A lone tyrosine is the only aromatic residue at this site on the bacterial UPF0102 protein AUK28_04440. It lies on a helix rich in leucines and charged side chains, beside a β-strand with an exposed edge.

The target's sequence is: MTQERLSLGRLGERLAREYLQERGYRVVAENFRTRLGEIDLIARHGKTLVFVEVKTRRSHTHGHPFEAVTPRKQAQLSRVALEYMSREGGVDQLARFDVVGITVRPAETRIELVTNAFALATGR

The starting binder, 89 residues long, is: MSRSRSARSARRRRRARRLLRVIEELLNEVIAEAAAAAGGGGGEPPPMLITVTIFDDSHQRFTFTASSENIDYDAFFDELLAFFESLDQ

The predicted pose of the binder on its target:
């Protein structure tokens, strides 16, 4: 039975939310979903709209640290973000994407919060 | 004006405490899973090193390291709060 796997994901999202609030961000939406995809957190910081992807990973597979978001994924996420923006304040506002990564390892556990992961593709 | 700063300081402390509480929950889960994975040889599992790192655009990073056997959360809180205060400078 999967007892704490969902809790780890929820804890990662709570961690990102609390961190952003500590940095003076105002979270305006969580788990914003469209036909094109989903954005985990949306926040405002001053005049900038910040779209946040939260990733929690175990070093189970000997794979990589968090992989860079592919150009295809960036375009997909940008379209979801632009839909949010068209409903809330217009598509010309300043915006960016942040990634929050949490890596759990048996011998040493690292919780790494990384901001400013890539720029929003606005077509300008 | 010191009265406005006092209110801001109190809010910052409450937020930092809330953040630390989520970190504590995560660490407890990690330590418990590591203990279970170390097997059922009986006896207590050995202590493990835990490290919490926050990487921020305007600063290199925050790092806190402790033994899982005795995590000084008061020290952790003080260091975390100082880190966030340094980001506001």
């Amino acid at each position: 039975m999967t007892q704490e796997r969902l809790s780890l994901g929820r804890l990662g999202e709570r961690l990102a939310r609390e961190y952003l609030q500590e940095r003076g961000y105002r979270v305006v939406a969580e788990n914003f979903r469209t036909r094109l995809g989903e954005i985990d957190l949306i926040a405002r910081h001053g005049k900038t709209l910040v779209f946040v992807e939260v990733k929690t990973r175990r070093s189970h597979t000997h794979g990589h640290p968090f992989e860079a978001v592919t150009p295809r994924k960036q375009a997909q996420l940008s379209r979801v973000a632009l839909e949010y923006m068209s409903r809330e304040g217009g598509v010309d506002q300043l915006a960016r994407f942040d990634v929050v990564g949490i890596t759990v390892r048996p011998a040493e556990t690292r919780i790494e919060l990384v901001t400013n992961a890539f720029a929003l593709a606005t077509g300008r | 004006m010191s009265r406005s700063r006092s209110a801001r300081s109190a809010r910052r402390r409450r937020r930092a405490r809330r953040l630390l509480r989520v970190i504590e929950e995560l660490l407890n889960e990690v330590i418990a899973e590591a203990a279970a994975a170390a097997g059922g040889g009986g006896g207590e599992p050995p202590p493990m090193l835990i490290t919490v790192t926050i990487f921020d655009d305007s600063h290199q990073r925050f790092t806190f390291t402790a033994s899982s056997e005795n995590i000084d959360y008061d020290a952790f809180f003080d260091e975390l709060l100082a880190f966030f205060e340094s980001l506001d400078q």

The binder's first helix lies against the target's helix, while its first strand pairs with the exposed edge. All structures and binding changes here are computed predictions, not observations. Substitutions are made in the binder, always on the best design so far, called the template.

We begin with L27N, E29F and D57E. The binder's Leu27 has no steady partner, Glu29 rests on the target's Glu4, and Asp57 hydrogen-bonds to its Thr115. If we introduce all three, we see tighter predicted binding, and this design becomes the template. Phe29 settles against the target's Leu6, Ser7, Leu8 and Leu11, while Asn27 hydrogen-bonds to its Thr109 and Glu57 keeps hold of Thr115. Covering exposed leucines with an aromatic ring plausibly helps, though the three effects cannot be separated.

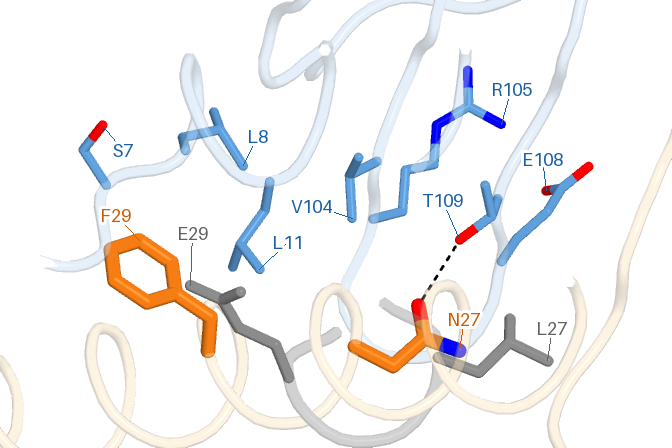
E29F and L27N near the target's Leu8, Leu11 and Thr109, with old side chains gray, new ones orange and target residues blue. Each close-up shows one of several predicted models, with close polar atoms joined by dashes; only those that persist from model to model count as bonds in the text.

Next come V30L, M48E and I50Q. The binder's Val30 packs against the target's Val104, Arg105 and Pro106, while Met48 grazes Pro106 and Ile50 grazes Ala107. The resulting complex is predicted to be looser, so the template stays. Leu30 retains only Val104, Glu48 finds no partner, and the binder's Asn27 loses its hydrogen bond. A poorer fit along this target loop may be responsible.

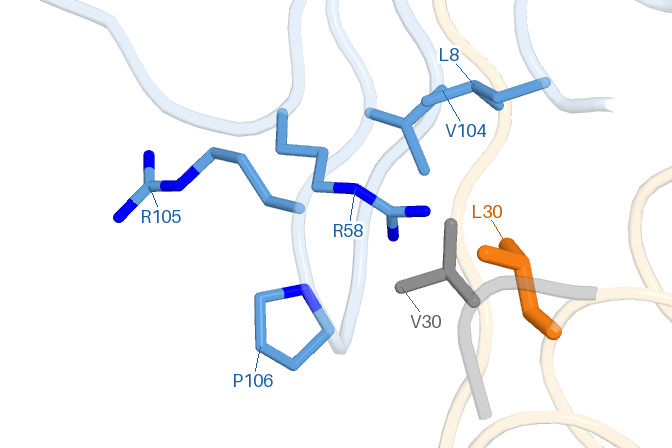
V30L beside the target's Val104, Arg105 and Pro106.

Consider L26Y with T53W. The binder's Leu26 nestles among the target's Leu11, Leu15 and Val104, and Thr53 pairs through its backbone with Thr109 and Ile111. Should the binder carry both, its predicted affinity falls sharply, and we keep the template. No reliable arrangement of the complex emerges. Either large ring could crowd a closely fitted surface.

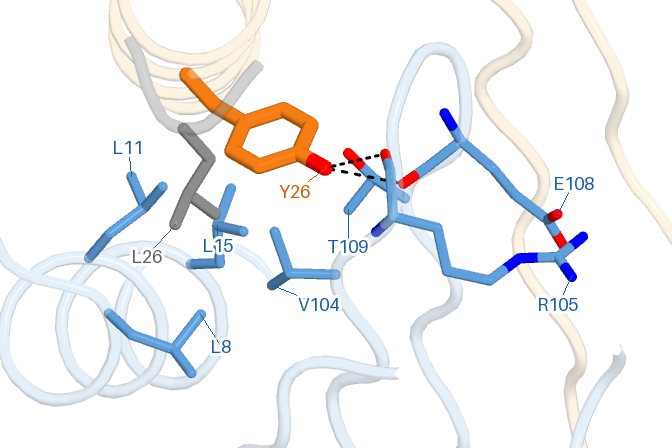
L26Y among the target's Leu11, Leu15 and Val104.

Another design combines L26M, V52N and F84R. Besides Leu26, it replaces the binder's Val52, which brushes the target's Thr109, and Phe84, which lies on Tyr19, Glu22 and Arg23. The computed consequence is a large loss, and the template stands. The binder cannot be placed with confidence. Arginine near the target's Arg23 could be repelled, or asparagine could weaken the binder's strand.

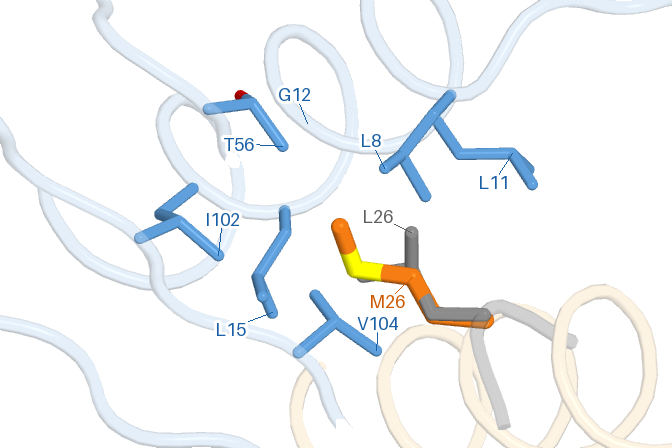
L26M with the target's Leu11, Leu15, Ile102 and Val104.

V22A and L26V shorten Leu26 and its neighbor Val22, which packs against the target's Arg14 and Leu15. Following these substitutions, predicted binding is essentially unchanged, and neither is kept. Ala22 touches the target's Leu15 and Glu18, while Val26 leaves the hydrophobic cluster for Thr109. The effects may be small, or they may cancel.

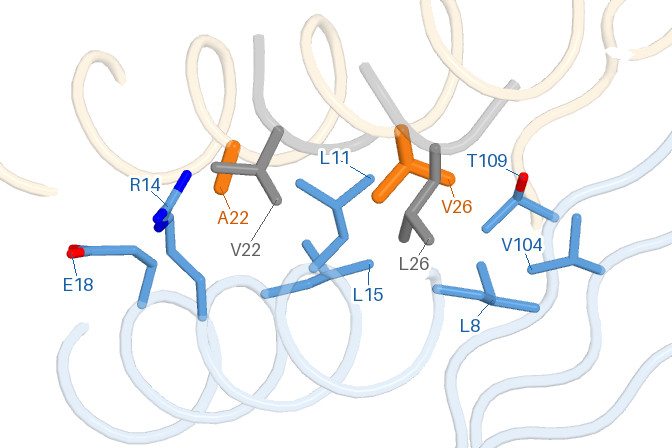
L26V and V22A near the target's Leu15, Glu18 and Thr109.

V22L and L26T revisit the same two residues facing the target's Leu15. According to the prediction, they make the binder worse at holding the target, so the template remains. Leu22 adds the target's Glu18 to its contacts, but Thr26 keeps only Val104. A small polar side chain probably covers the target's leucines poorly, and extra bulk at position 22 may hold the helices apart.

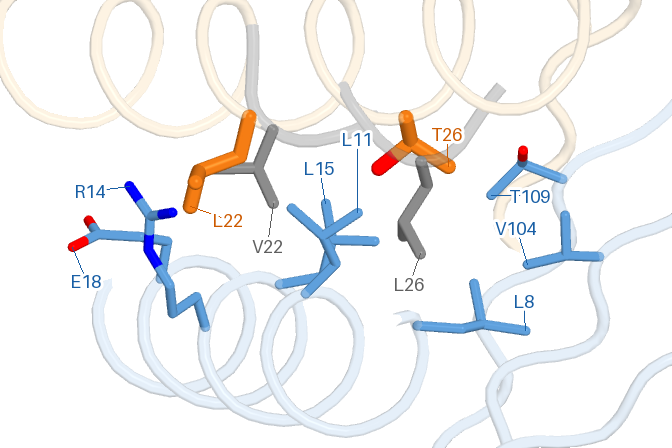
L26T and V22L near the target's Arg14, Leu15 and Val104.

Now V22A is paired with I50Q, replacing the valine on the target's Arg14 and Leu15 and the isoleucine grazing Ala107. With these introduced, we see tighter computed binding and adopt a new template. Ala22 again meets the target's Leu15 and Glu18, the binder's Leu19 reaches the target's Glu22, and Gln50 only skims Ala107. Alanine may let the helices sit closer, now with Leu26 intact, but glutamine could also contribute.

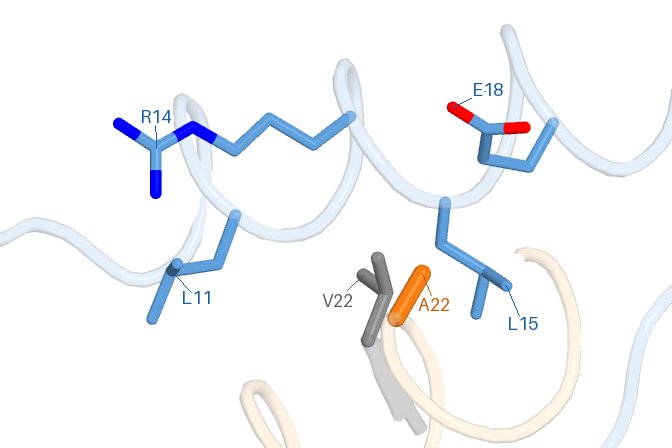
V22A facing the target's Arg14, Leu15 and Glu18.

In the design with A16V and D56A, the outgoing Ala16 makes a backbone hydrogen bond to the target's Glu22, and Asp56 has no steady partner. This complex is likely tighter than the template's, and it is carried forward. Val16 barely reaches the target's Glu22, Ala56 grazes its Tyr19, and the binder's Ile23 gains contact with the target's Ile111. Removing an unpaired charge beside the tyrosine may help, although these light contacts explain little.

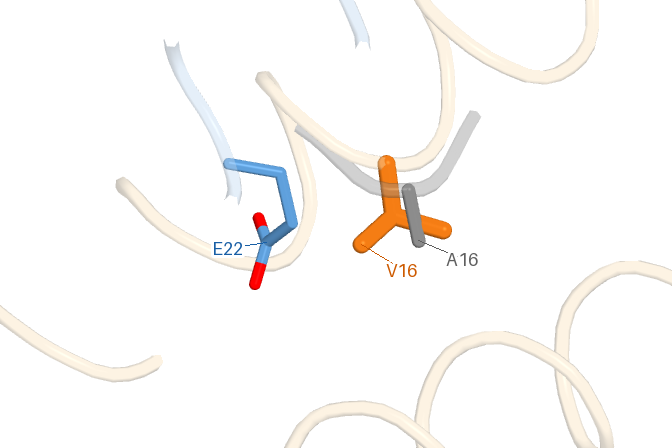
A16V next to the target's Glu22.

N27L restores the original leucine and comes with L49H. The binder's Asn27 by now only brushes the target's Arg105, Pro106 and Thr109, and Leu49 brushes Ala107. Should the binder carry this pair, its affinity is expected to rise, making this the template. Both new side chains touch the target only lightly, but the binder's Pro47 now packs against the target's Pro106 and Ala107. The benefit may therefore be indirect, through a better seated loop.

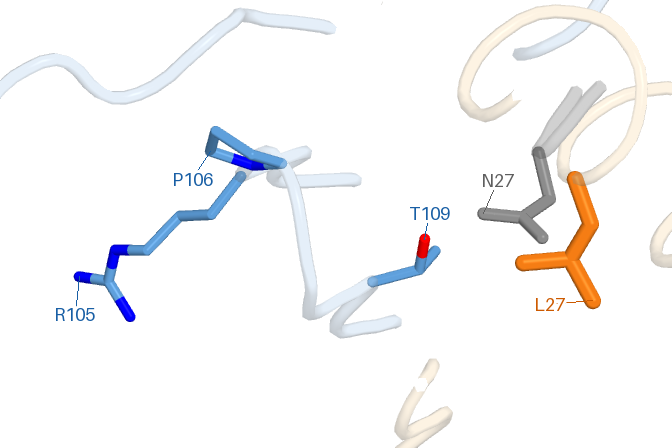
N27L near the target's Arg105, Pro106 and Thr109.

Take R3L, A10R and V30L. The binder's Arg3 and Ala10 make no lasting contact, whereas Val30 rests on the target's Val104 and Pro106. The computed result is no real difference, and the template is retained. Leu3 and Arg10 remain unengaged, and Leu30 touches only Val104, apparently at little cost.

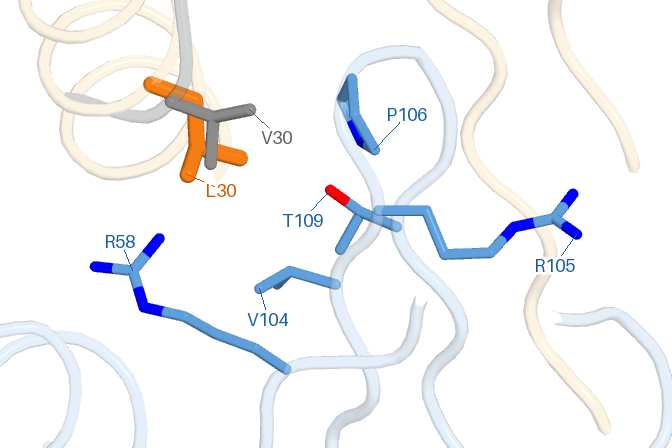
V30L with the target's Val104, Pro106 and Thr109.

Q50I and F55Y both alter the binder's first strand. In the current template, Gln50 hydrogen-bonds to the backbone of the target's Pro106 and packs on Ala107, while Phe55 lies across Arg110 and Glu112. Following these substitutions, the model shows impaired binding, and both are dropped. Tyr55 preserves the phenylalanine's contacts, but Ile50 cannot make the side-chain hydrogen bond, and the binder's Pro47 loses its packing. This points to position 50, though a cost from the tyrosine hydroxyl is not excluded.

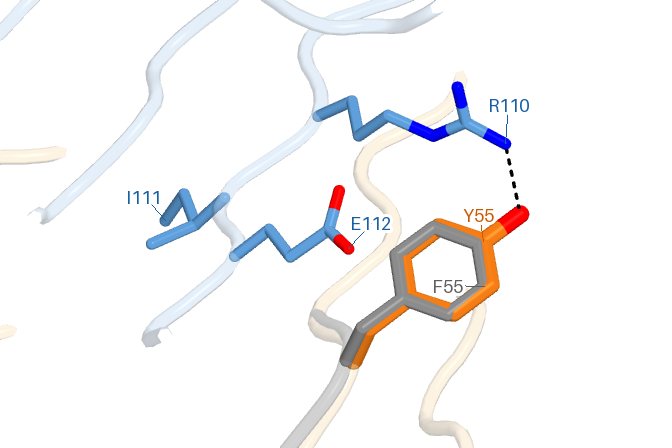
F55Y beside the target's Arg110, Ile111 and Glu112.

A7E, A36E and G39E add negative charge at binder positions with no steady target contact. The prediction makes the binder no better or worse at holding the target, so the template stays. None of the glutamates finds a partner, which probably explains the indifference.

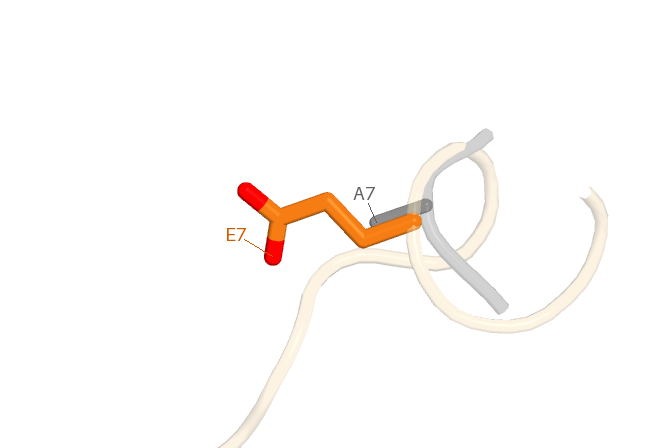
A7E, with no target residue close enough to be drawn.

A56K and E57H replace the alanine grazing the target's Tyr19 and a glutamate that now forms a salt bridge with its Arg23. If we introduce them, we see far looser predicted binding, and we keep the template. Lys56 brings a positive charge close to the target's Arg23, while His57 gives up the bridge and rests on Thr115. Trading attraction for repulsion is the likely cause.

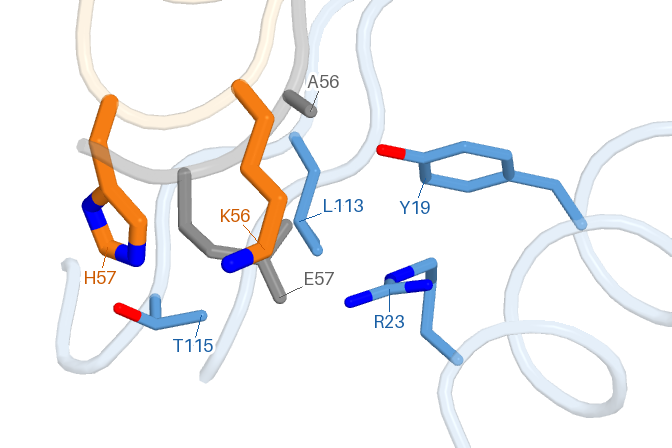
E57H and A56K near the target's Tyr19, Arg23 and Thr115.

V30L and M48E return as a pair, with Val30 on the target's Val104 and Pro106 and Met48 now unengaged. The complex is likely no different from the template's, and neither is adopted. Leu30 keeps only Val104, and Glu48 touches nothing steadily. The earlier loss with these substitutions plus I50Q thus seems to depend on the surrounding sequence.

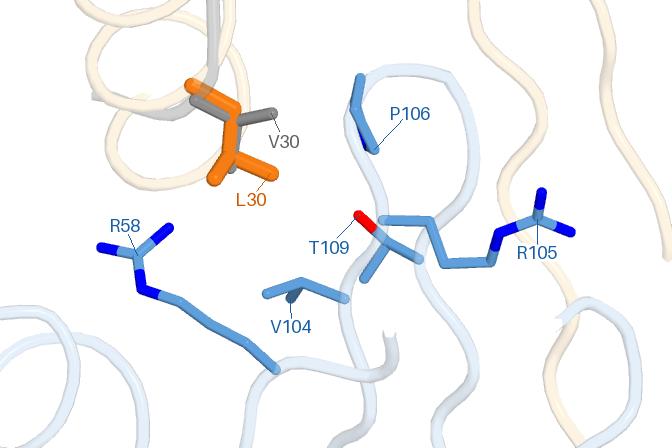
V30L against the target's Val104 and Pro106.

S58N and S67D change serines in a binder loop and its second strand, neither in steady contact with the target. Should the binder carry them, its computed affinity holds steady, and the template is unchanged. The replacements also lack partners, so they presumably have little to contribute.

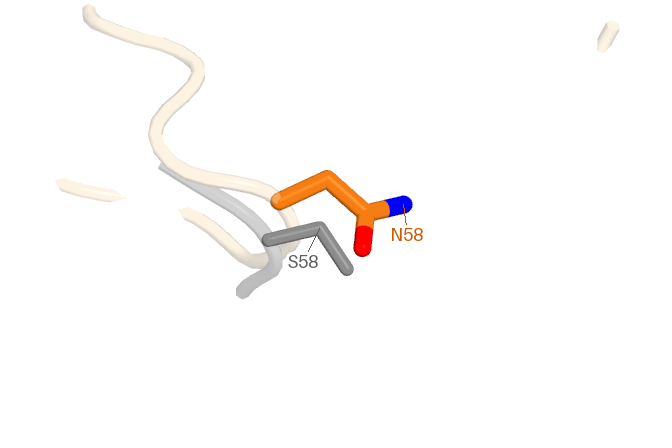
S58N, with no target residue near enough to show.

A36E and E79Q alter one unengaged residue in each binder helix. The predicted consequence is no appreciable change, and the template stands. Gln79 stays clear of the target, while Glu36 forms a salt bridge with its Arg5. An exposed ion pair at the rim may gain little over contact with water.

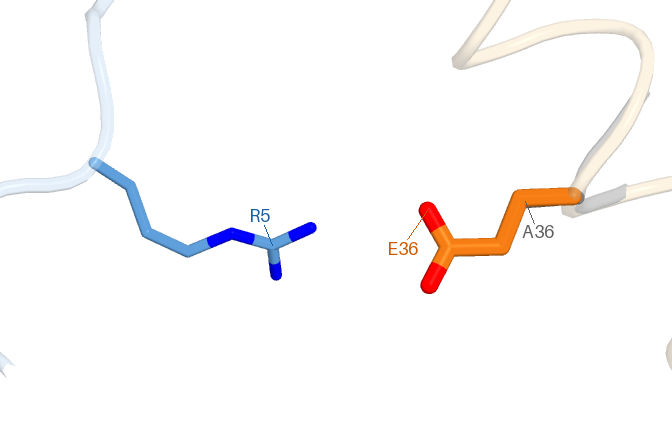
A36E and the target's Arg5.

The best design overall is the template reached with N27L and L49H. It differs from the start by A16V, V22A, E29F, L49H, I50Q, D56A and D57E, and is predicted to bind far better, with a confidently modelled interface.

Its sequence is: MSRSRSARSARRRRRVRRLLRAIEELLNFVIAEAAAAAGGGGGEPPPMHQTVTIFAESHQRFTFTASSENIDYDAFFDELLAFFESLDQ

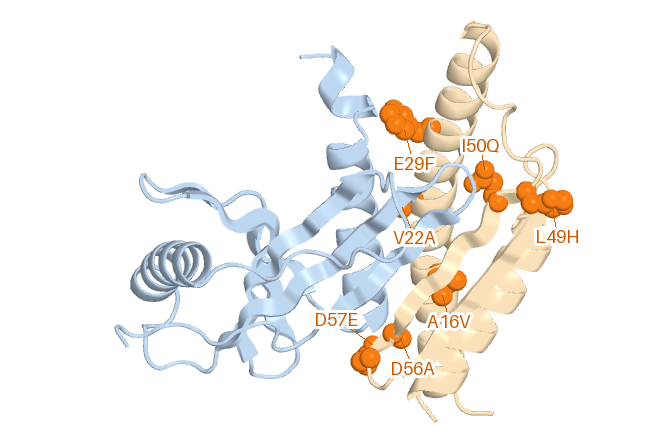
The final complex, with the target pale blue, the binder pale orange and the side chains that differ from the start as orange spheres.

Against this target, the predictions favor hydrophobic cover for the leucine-rich helix: phenylalanine at binder position 29 over the target's Leu6, Leu8 and Leu11, leucine at 26 against Leu11 and Val104, and a small alanine at 22 against Leu15. The binder's Leu19, Ile54 and Phe84 surround the target's Tyr19. Along the exposed strand, the binder's Thr51, Thr53 and Phe55 supply backbone hydrogen bonds, and glutamine at 50 adds a polar link to the backbone of the target's Pro106.

The favored charges complement their neighbors. The binder's Glu25 and Glu33 meet the target's Arg14 and Arg58, its Glu57 and Asp88 meet Arg23, and its Arg12, Arg15 and Arg18 meet the target's Glu22 and Glu18. Since substitutions always came in groups, the cautions are inferences: avoid adding positive charge near the target's Arg23, avoid bulky rings at binder positions 26 and 53, and keep position 26 nonpolar. Surface changes away from these contacts are predicted to matter little.